Researcher: The surface this nanobody covers is mostly helical, with a short strand and some loop, and belongs to a PIN domain nuclease from Bacteroidota. Both chains are numbered sequentially, without an antibody numbering scheme.

The target is: MEIICLDTSVLVEYYRSKDKSKSFWFALSMKYQFNIPAVVKYEILRGDKKKDKFWINIFEYISILPFDTECAEIASEIYQLLKGKNQLVGSDDIMIAATAKKNKLKIATVNSEHFYRIEGIKIISPKDLNL

The starting nanobody is: EVQLVESGGGLVQAGGSLRLSCAASGRTFSLLGMGWFRQAPGKERTFVARIFLIDGTTYYADSVKGRFTISRDNAKNTVYLQMNSLKPEDTAIYYCAATRGGFGVESYKYWGQGTQVTVSS

Structure prediction before any mutation:
Amino acid sequence: MEIICLDTSVLVEYYRSKDKSKSFWFALSMKYQFNIPAVVKYEILRGDKKKDKFWINIFEYISILPFDTECAEIASEIYQLLKGKNQLVGSDDIMIAATAKKNKLKIATVNSEHFYRIEGIKIISPKDLNL
Amino acid sequence: EVQLVESGGGLVQAGGSLRLSCAASGRTFSLLGMGWFRQAPGKERTFVARIFLIDGTTYYADSVKGRFTISRDNAKNTVYLQMNSLKPEDTAIYYCAATRGGFGVESYKYWGQGTQVTVSS
């Protein structure tokens, strides 16, 4: 079964959904297994003031991909290429992309515009599942 | 490392009800989800219902929506399928399955032995 990276936007969309069975993450779960980049965990936890049990469970049940020294090298390469094209994106998005690229995984996101300019990375968006 | 045991199958009249149980044992700690599949004679195994174990979120096949309910008991590591308004078309072997990732059929690595449900007209 193919493993993919979850971007913060996918998990937040699921968390906020009134009918979670119609969320993007739930639809992805028909086809994929998941990893979470450590930077995504950081982004979620910095906004989780009340320590919601939902996030505790997510990070216990789904494997976290570390941001290691190889990720830092790949992130620096992505930064240089995007800067050279005047197409910089946020620092967190670059680090998420580097983590996915190191592990040769696709990125699932509801914000495909954050990632589609990064070479060597494949994106899955809600439109890819006709949502 | 995870073992699933179904129970509660049997013979029931059309319009009747039946409750299936699936007890999980072993390394159940990080199971992402559990589900029910069914296989009619000479047909492929098809999805019936699934539940996220993270928050109890459920999803159903269109053919059973509104008639079947999947639920769980975290204290017992047990998942249930309540089947109401049963039809002869529901006759099948029902399999419990569990996954540590994704919900596609190939993601379910752990399977029970199956339990027969027969609905008479």

Modeller: Every structure and binding effect here is computed, not measured. Each design is built on, and compared with, the best so far, called the reference. The starting nanobody has no reliable predicted placement on the target.

Researcher: What does Asp55Phe do in the binder's CDR2?

Modeller: It is a predicted loss. An aromatic ring replaces a small acid, but neither version docks convincingly, so no contact explains the result.

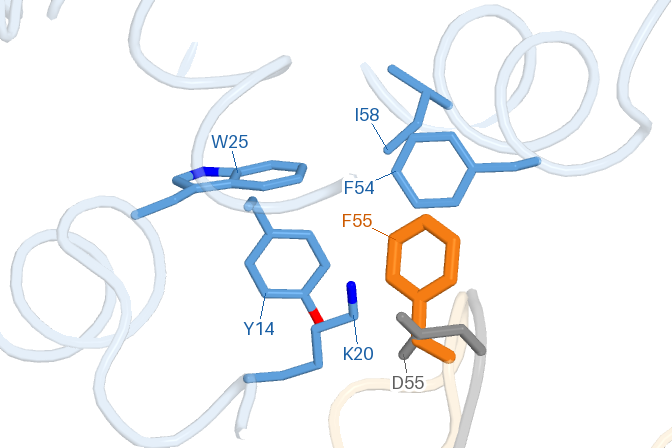
Asp55Phe near target Tyr14, Lys20, Trp25, Phe54 and Ile58, with the old side chain gray, the new one orange and target residues blue. In every panel, a dashed line is a polar contact in that particular model; the text goes by what most predictions agree on, which may be fewer bonds.

Researcher: And Ile54Gly, next door?

Modeller: That scores below the reference. Glycine removes a hydrophobic side chain and loosens the backbone, though either explanation is a guess while the placement stays uncertain.

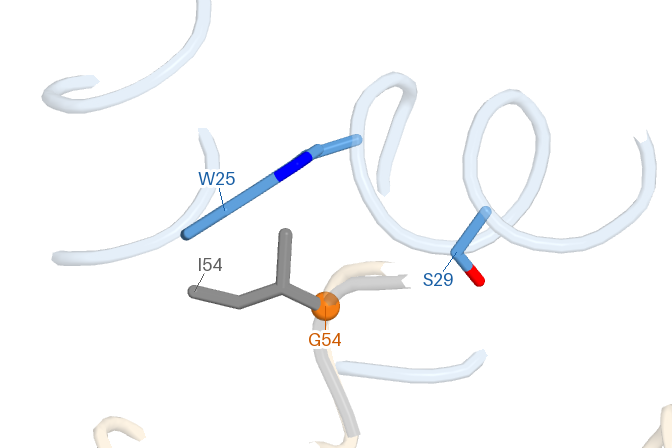
Ile54Gly near target Trp25 and Ser29, with the old binder laid onto the new pose.

Researcher: What about Phe103Val with Glu106Asp in CDR3?

Modeller: The pair is predicted to be neutral. Both side chains shrink, but there is no defined interface before or after to judge them by. The starting sequence remains the reference.

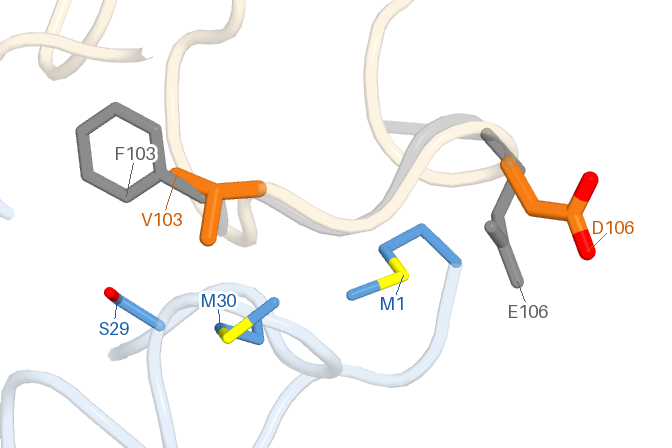
Phe103Val and Glu106Asp near target Met1, Ser29 and Met30.

Researcher: How do Ile54Phe and Thr58Asn fare in CDR2?

Modeller: They give a predicted gain and become the reference. A credible pose appears, with binder Phe54 nestled against target Tyr14, Trp25, Ile58 and Tyr61, while binder Asn58 grazes target Ser21 and Phe26. A broad ring plausibly suits that aromatic patch, but the credit belongs to the pair.

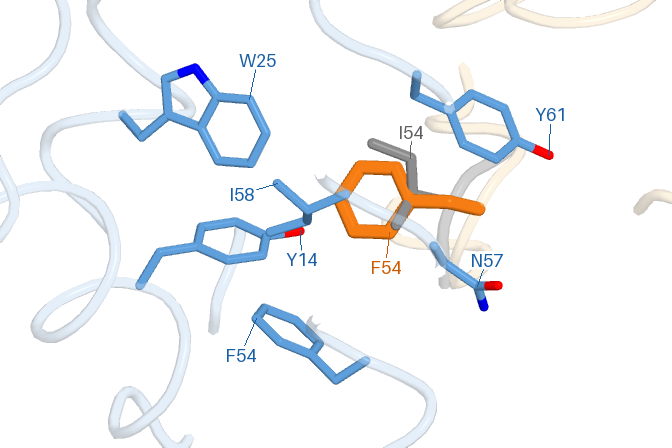
Ile54Phe near target Tyr14, Trp25, Phe54, Asn57, Ile58 and Tyr61.

Researcher: Suppose that loop takes Phe52Leu and Asn58Leu.

Modeller: The calculation strongly disfavors them, and the pose becomes unreliable. In the reference, binder Phe52 lies against target Tyr14, Trp25, Phe26 and Ser29, whereas Asn58 is peripheral. Leucine may not fill the ring's space, although either replacement could be responsible.

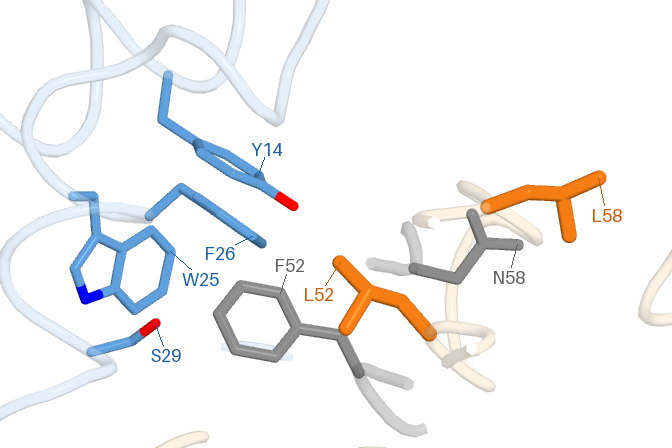
Phe52Leu and Asn58Leu near target Tyr14, Trp25, Phe26 and Ser29.

Researcher: What happens with Thr57Ile alone, also in CDR2?

Modeller: It is predicted to weaken binding greatly. Binder Thr57 hydrogen-bonds to target Tyr14 and rests against Lys20, Ser21 and Phe26. Isoleucine keeps the branched shape but is larger and has no hydroxyl, so a lost bond or crowding may be why the docking is no longer dependable.

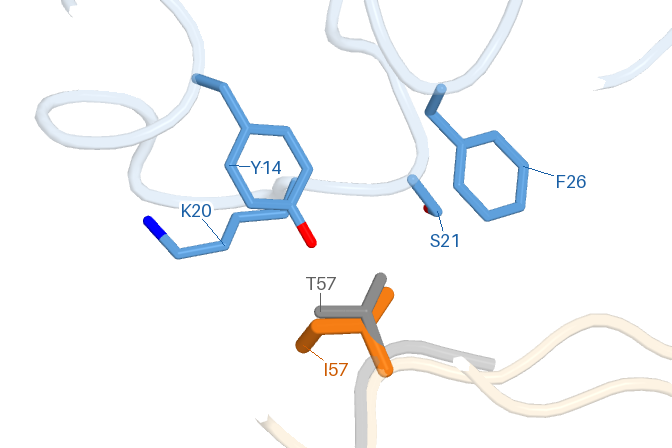
Thr57Ile near target Tyr14, Lys20, Ser21 and Phe26.

Researcher: And Leu53Phe in CDR2 with Ser107Trp in CDR3?

Modeller: A large predicted loss follows. Binder Leu53 only brushes target Tyr61, and Ser107 only brushes target Met1. With the larger rings there is no settled pose, perhaps because one of these edge positions lacks room.

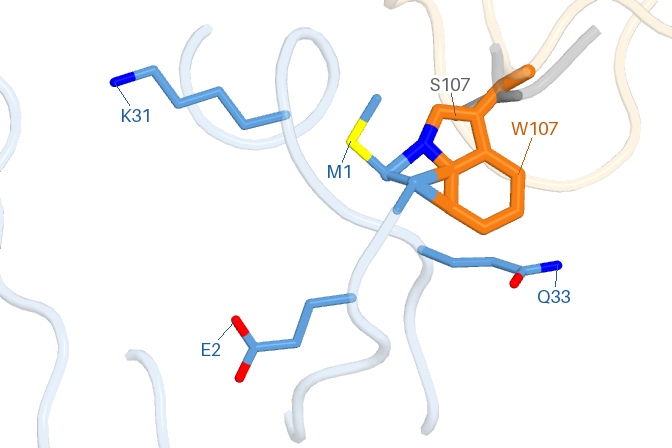
Ser107Trp near target Met1, Glu2, Lys31 and Gln33.

Researcher: What comes of Asn58Ser in CDR2 and Gly101Tyr in CDR3?

Modeller: This design scores below the reference and cannot be placed with confidence. Binder Asn58 has only slight contact with target Ser21 and Phe26, as does Gly101 with target Tyr32 and Gln33. Tyrosine may be too bulky there, but the serine's effect cannot be separated out.

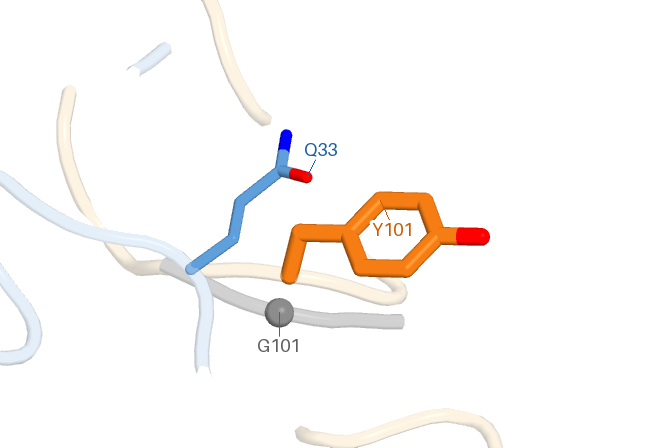
Gly101Tyr near target Gln33.

Researcher: How about Phe52Met with Phe103His?

Modeller: They are predicted to be strongly deleterious, leaving the docking unresolved. Flexible methionine replaces the CDR2 ring that meets target Tyr14, Trp25, Phe26 and Ser29. In CDR3, Phe103 lies on target Ser29 and Met30, with a backbone-to-backbone hydrogen bond to Ser29. Histidine could keep that bond in principle, but is a more polar neighbor for methionine. Either change may matter.

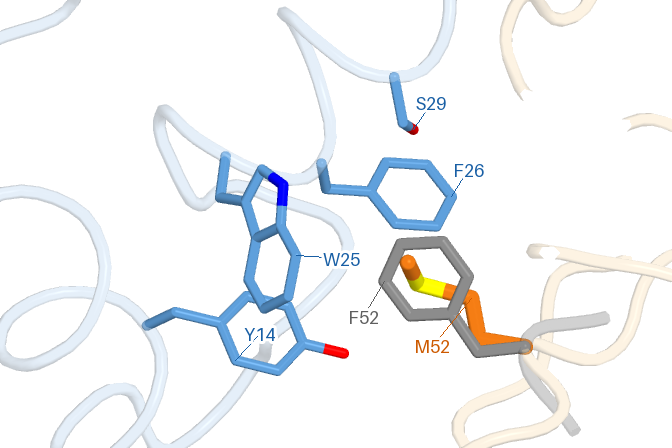
Phe52Met near target Tyr14, Trp25, Phe26 and Ser29.

Researcher: What does Leu32Ile do in CDR1?

Modeller: The calculation disfavors it. Binder Leu32 just reaches target Tyr61, and its isomer yields no trustworthy pose. So light a contact does not explain the result; branching nearer the backbone might alter the loop.

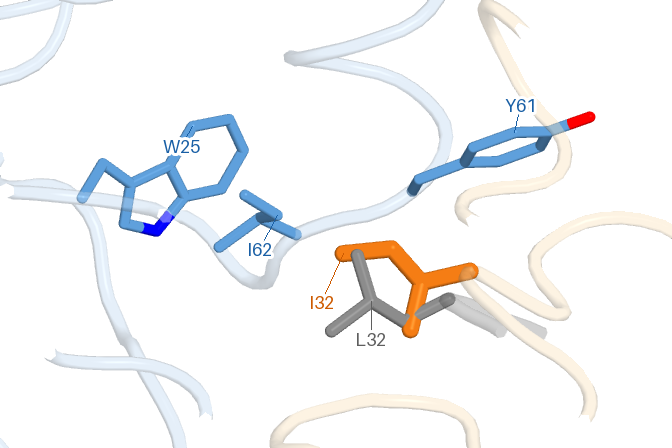
Leu32Ile near target Trp25, Tyr61 and Ile62.

Researcher: And Gly102Glu with Phe103Tyr in CDR3?

Modeller: That design scores far below the reference, with an uncertain placement. In the reference, binder Gly102 and Phe103 hydrogen-bond, backbone to backbone, with target Tyr32 and Ser29 respectively. Such a close approach may leave no space for glutamate, or the added hydroxyl may sit poorly near target Met30.

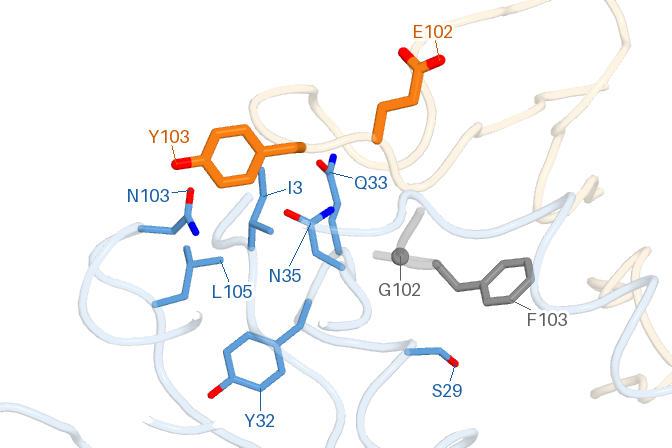
Gly102Glu and Phe103Tyr, laid onto the earlier design's pose, near target Ile3, Ser29, Tyr32, Gln33, Asn35, Asn103 and Leu105.

Researcher: What about Tyr59Met in CDR2 with Glu106Phe in CDR3?

Modeller: They are predicted to weaken binding. Binder Tyr59 leans on target Phe26, while Glu106 skims target Met1. The new design has no clear pose, possibly because methionine gives up the ring-to-ring contact, though the added phenylalanine could also contribute.

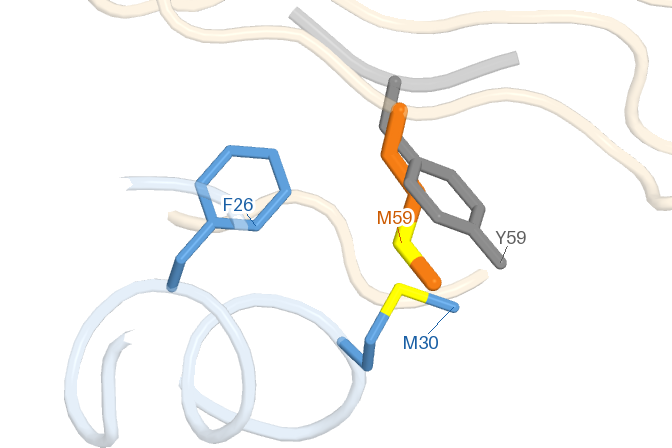
Tyr59Met near target Phe26 and Met30.

Researcher: How does Phe54Ile combine with Glu106Trp?

Modeller: The result is a large predicted loss. Restoring isoleucine removes the binder's ring from target Tyr14, Trp25, Ile58 and Tyr61, and the docking is again doubtful. That fits a role for the ring, but tryptophan also adds bulk where glutamate hardly meets target Met1.

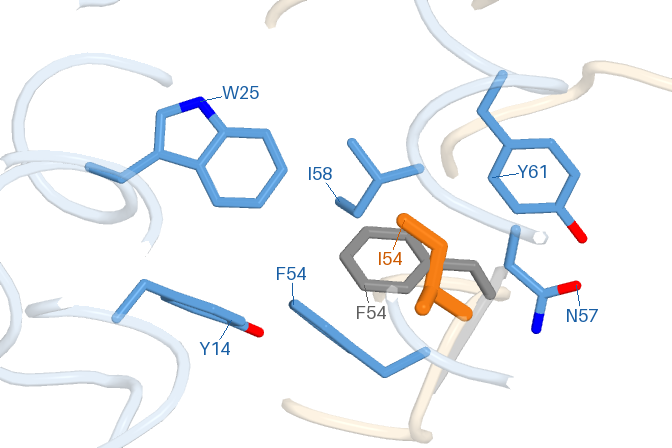
Phe54Ile near target Tyr14, Trp25, Phe54, Asn57, Ile58 and Tyr61.

Researcher: What does Gly101Asn do alone?

Modeller: It is predicted to strengthen binding greatly, and becomes the reference. Glycine only grazes target Tyr32 and Gln33. Asparagine sits against Gln33, hydrogen-bonds to it through its own backbone, and bonds through its side chain to the backbone of target Phe34. A small amide seems well matched to this strand's polar groups.

The gain comes despite binder Phe52 losing contact with target Ser29, and binder Gly102 and Gly104 losing backbone bonds to target Tyr32 and Met30.

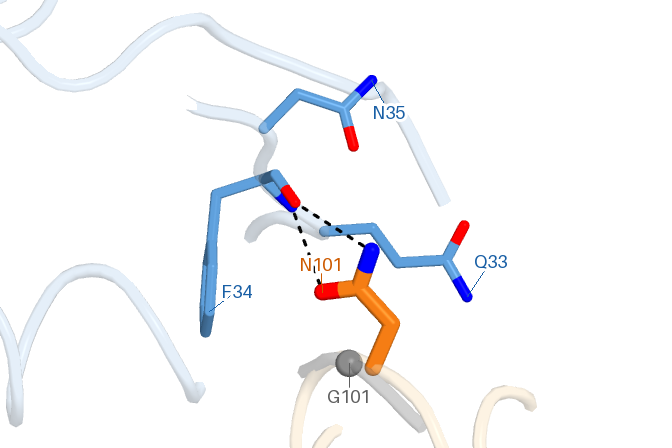
Gly101Asn near target Gln33, Phe34 and Asn35.

Researcher: And Phe52Met with Asn101Phe?

Modeller: These are strongly disfavored by the calculation, and no firm pose remains. Phenylalanine cannot make the asparagine's side-chain bond to target Phe34, while methionine removes the ring against target Tyr14, Trp25 and Phe26. Both are plausible causes.

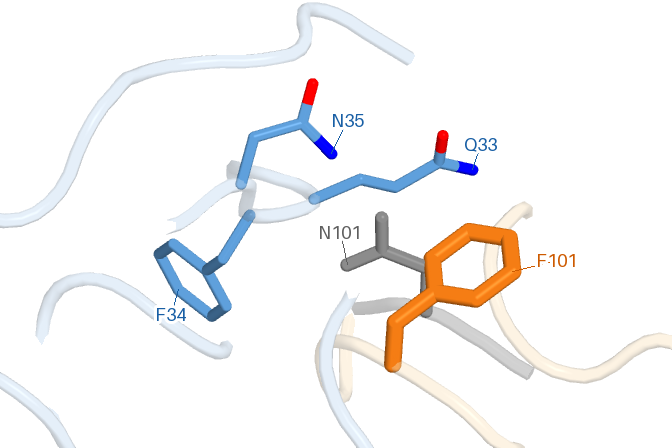
Asn101Phe near target Gln33, Phe34 and Asn35.

Researcher: What follows from Phe29Thr in CDR1 and Arg50Ile in CDR2?

Modeller: They are predicted to be beneficial and are carried forward. Neither residue at binder position 29 contacts the target consistently. Ile50 meets target Phe26 and Met30 just as arginine does, and binder Glu106 loses its contact with target Met1. An uncharged side chain may suit that greasy surface better, but the contacts alone do not explain the gain or show which replacement supplies it.

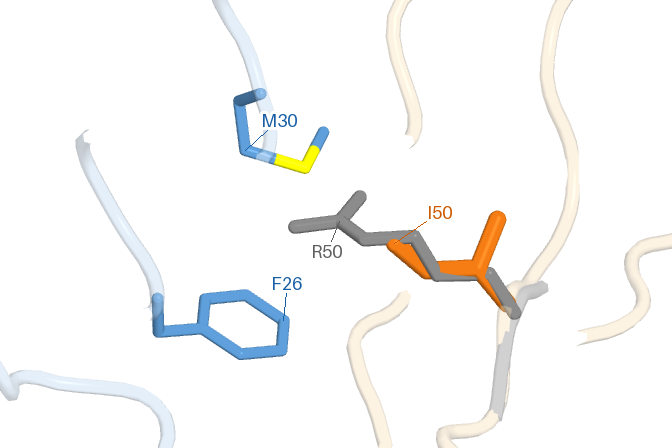
Arg50Ile near target Phe26 and Met30.

Researcher: Which design is best overall?

Modeller: This last one, carrying Phe29Thr, Arg50Ile, Ile54Phe, Thr58Asn and Gly101Asn. It scores far above the start and has a confidently predicted interface.

Its sequence is: EVQLVESGGGLVQAGGSLRLSCAASGRTTSLLGMGWFRQAPGKERTFVAIIFLFDGTNYYADSVKGRFTISRDNAKNTVYLQMNSLKPEDTAIYYCAATRNGFGVESYKYWGQGTQVTVSS

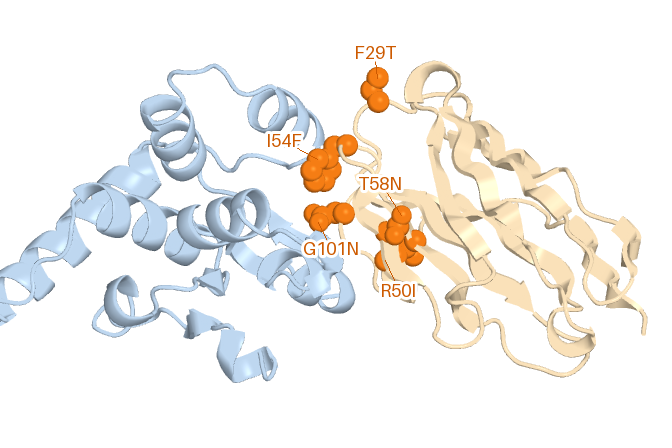
The whole final complex, with the target pale blue, the binder pale orange and side chains that differ from the start as orange spheres.

Researcher: So what does this target want from a binder?

Modeller: The predictions favor aromatic and hydrophobic side chains over its helices. Binder Phe52 covers target Tyr14, Trp25 and Phe26, and binder Phe54 meets target Tyr14, Trp25, Phe54, Ile58 and Tyr61. Binder Ile50, Tyr59 and Phe103 cover the patch formed by target Phe26 and Met30, while binder Leu32 rests on target Phe34.

They also favor compact polar residues beside that core. Binder Asp55 and Thr57 hydrogen-bond to target Tyr14, and binder Ser30 to the backbone of target Glu60. In CDR3, Phe103 keeps its backbone bond to target Ser29, and Asn101 engages the strand at target Gln33 and Phe34, the clearest gain from a single replacement.

The calculation argues against isoleucine at binder position 57 or 32 and, from the unplaced starting design, against phenylalanine at 55 or glycine at 54. With less certainty, since these changes come in pairs, it disfavors giving up the rings at 52, 54 and 59, putting an aromatic residue at 101, or adding bulk at 53, 102, 106 and 107.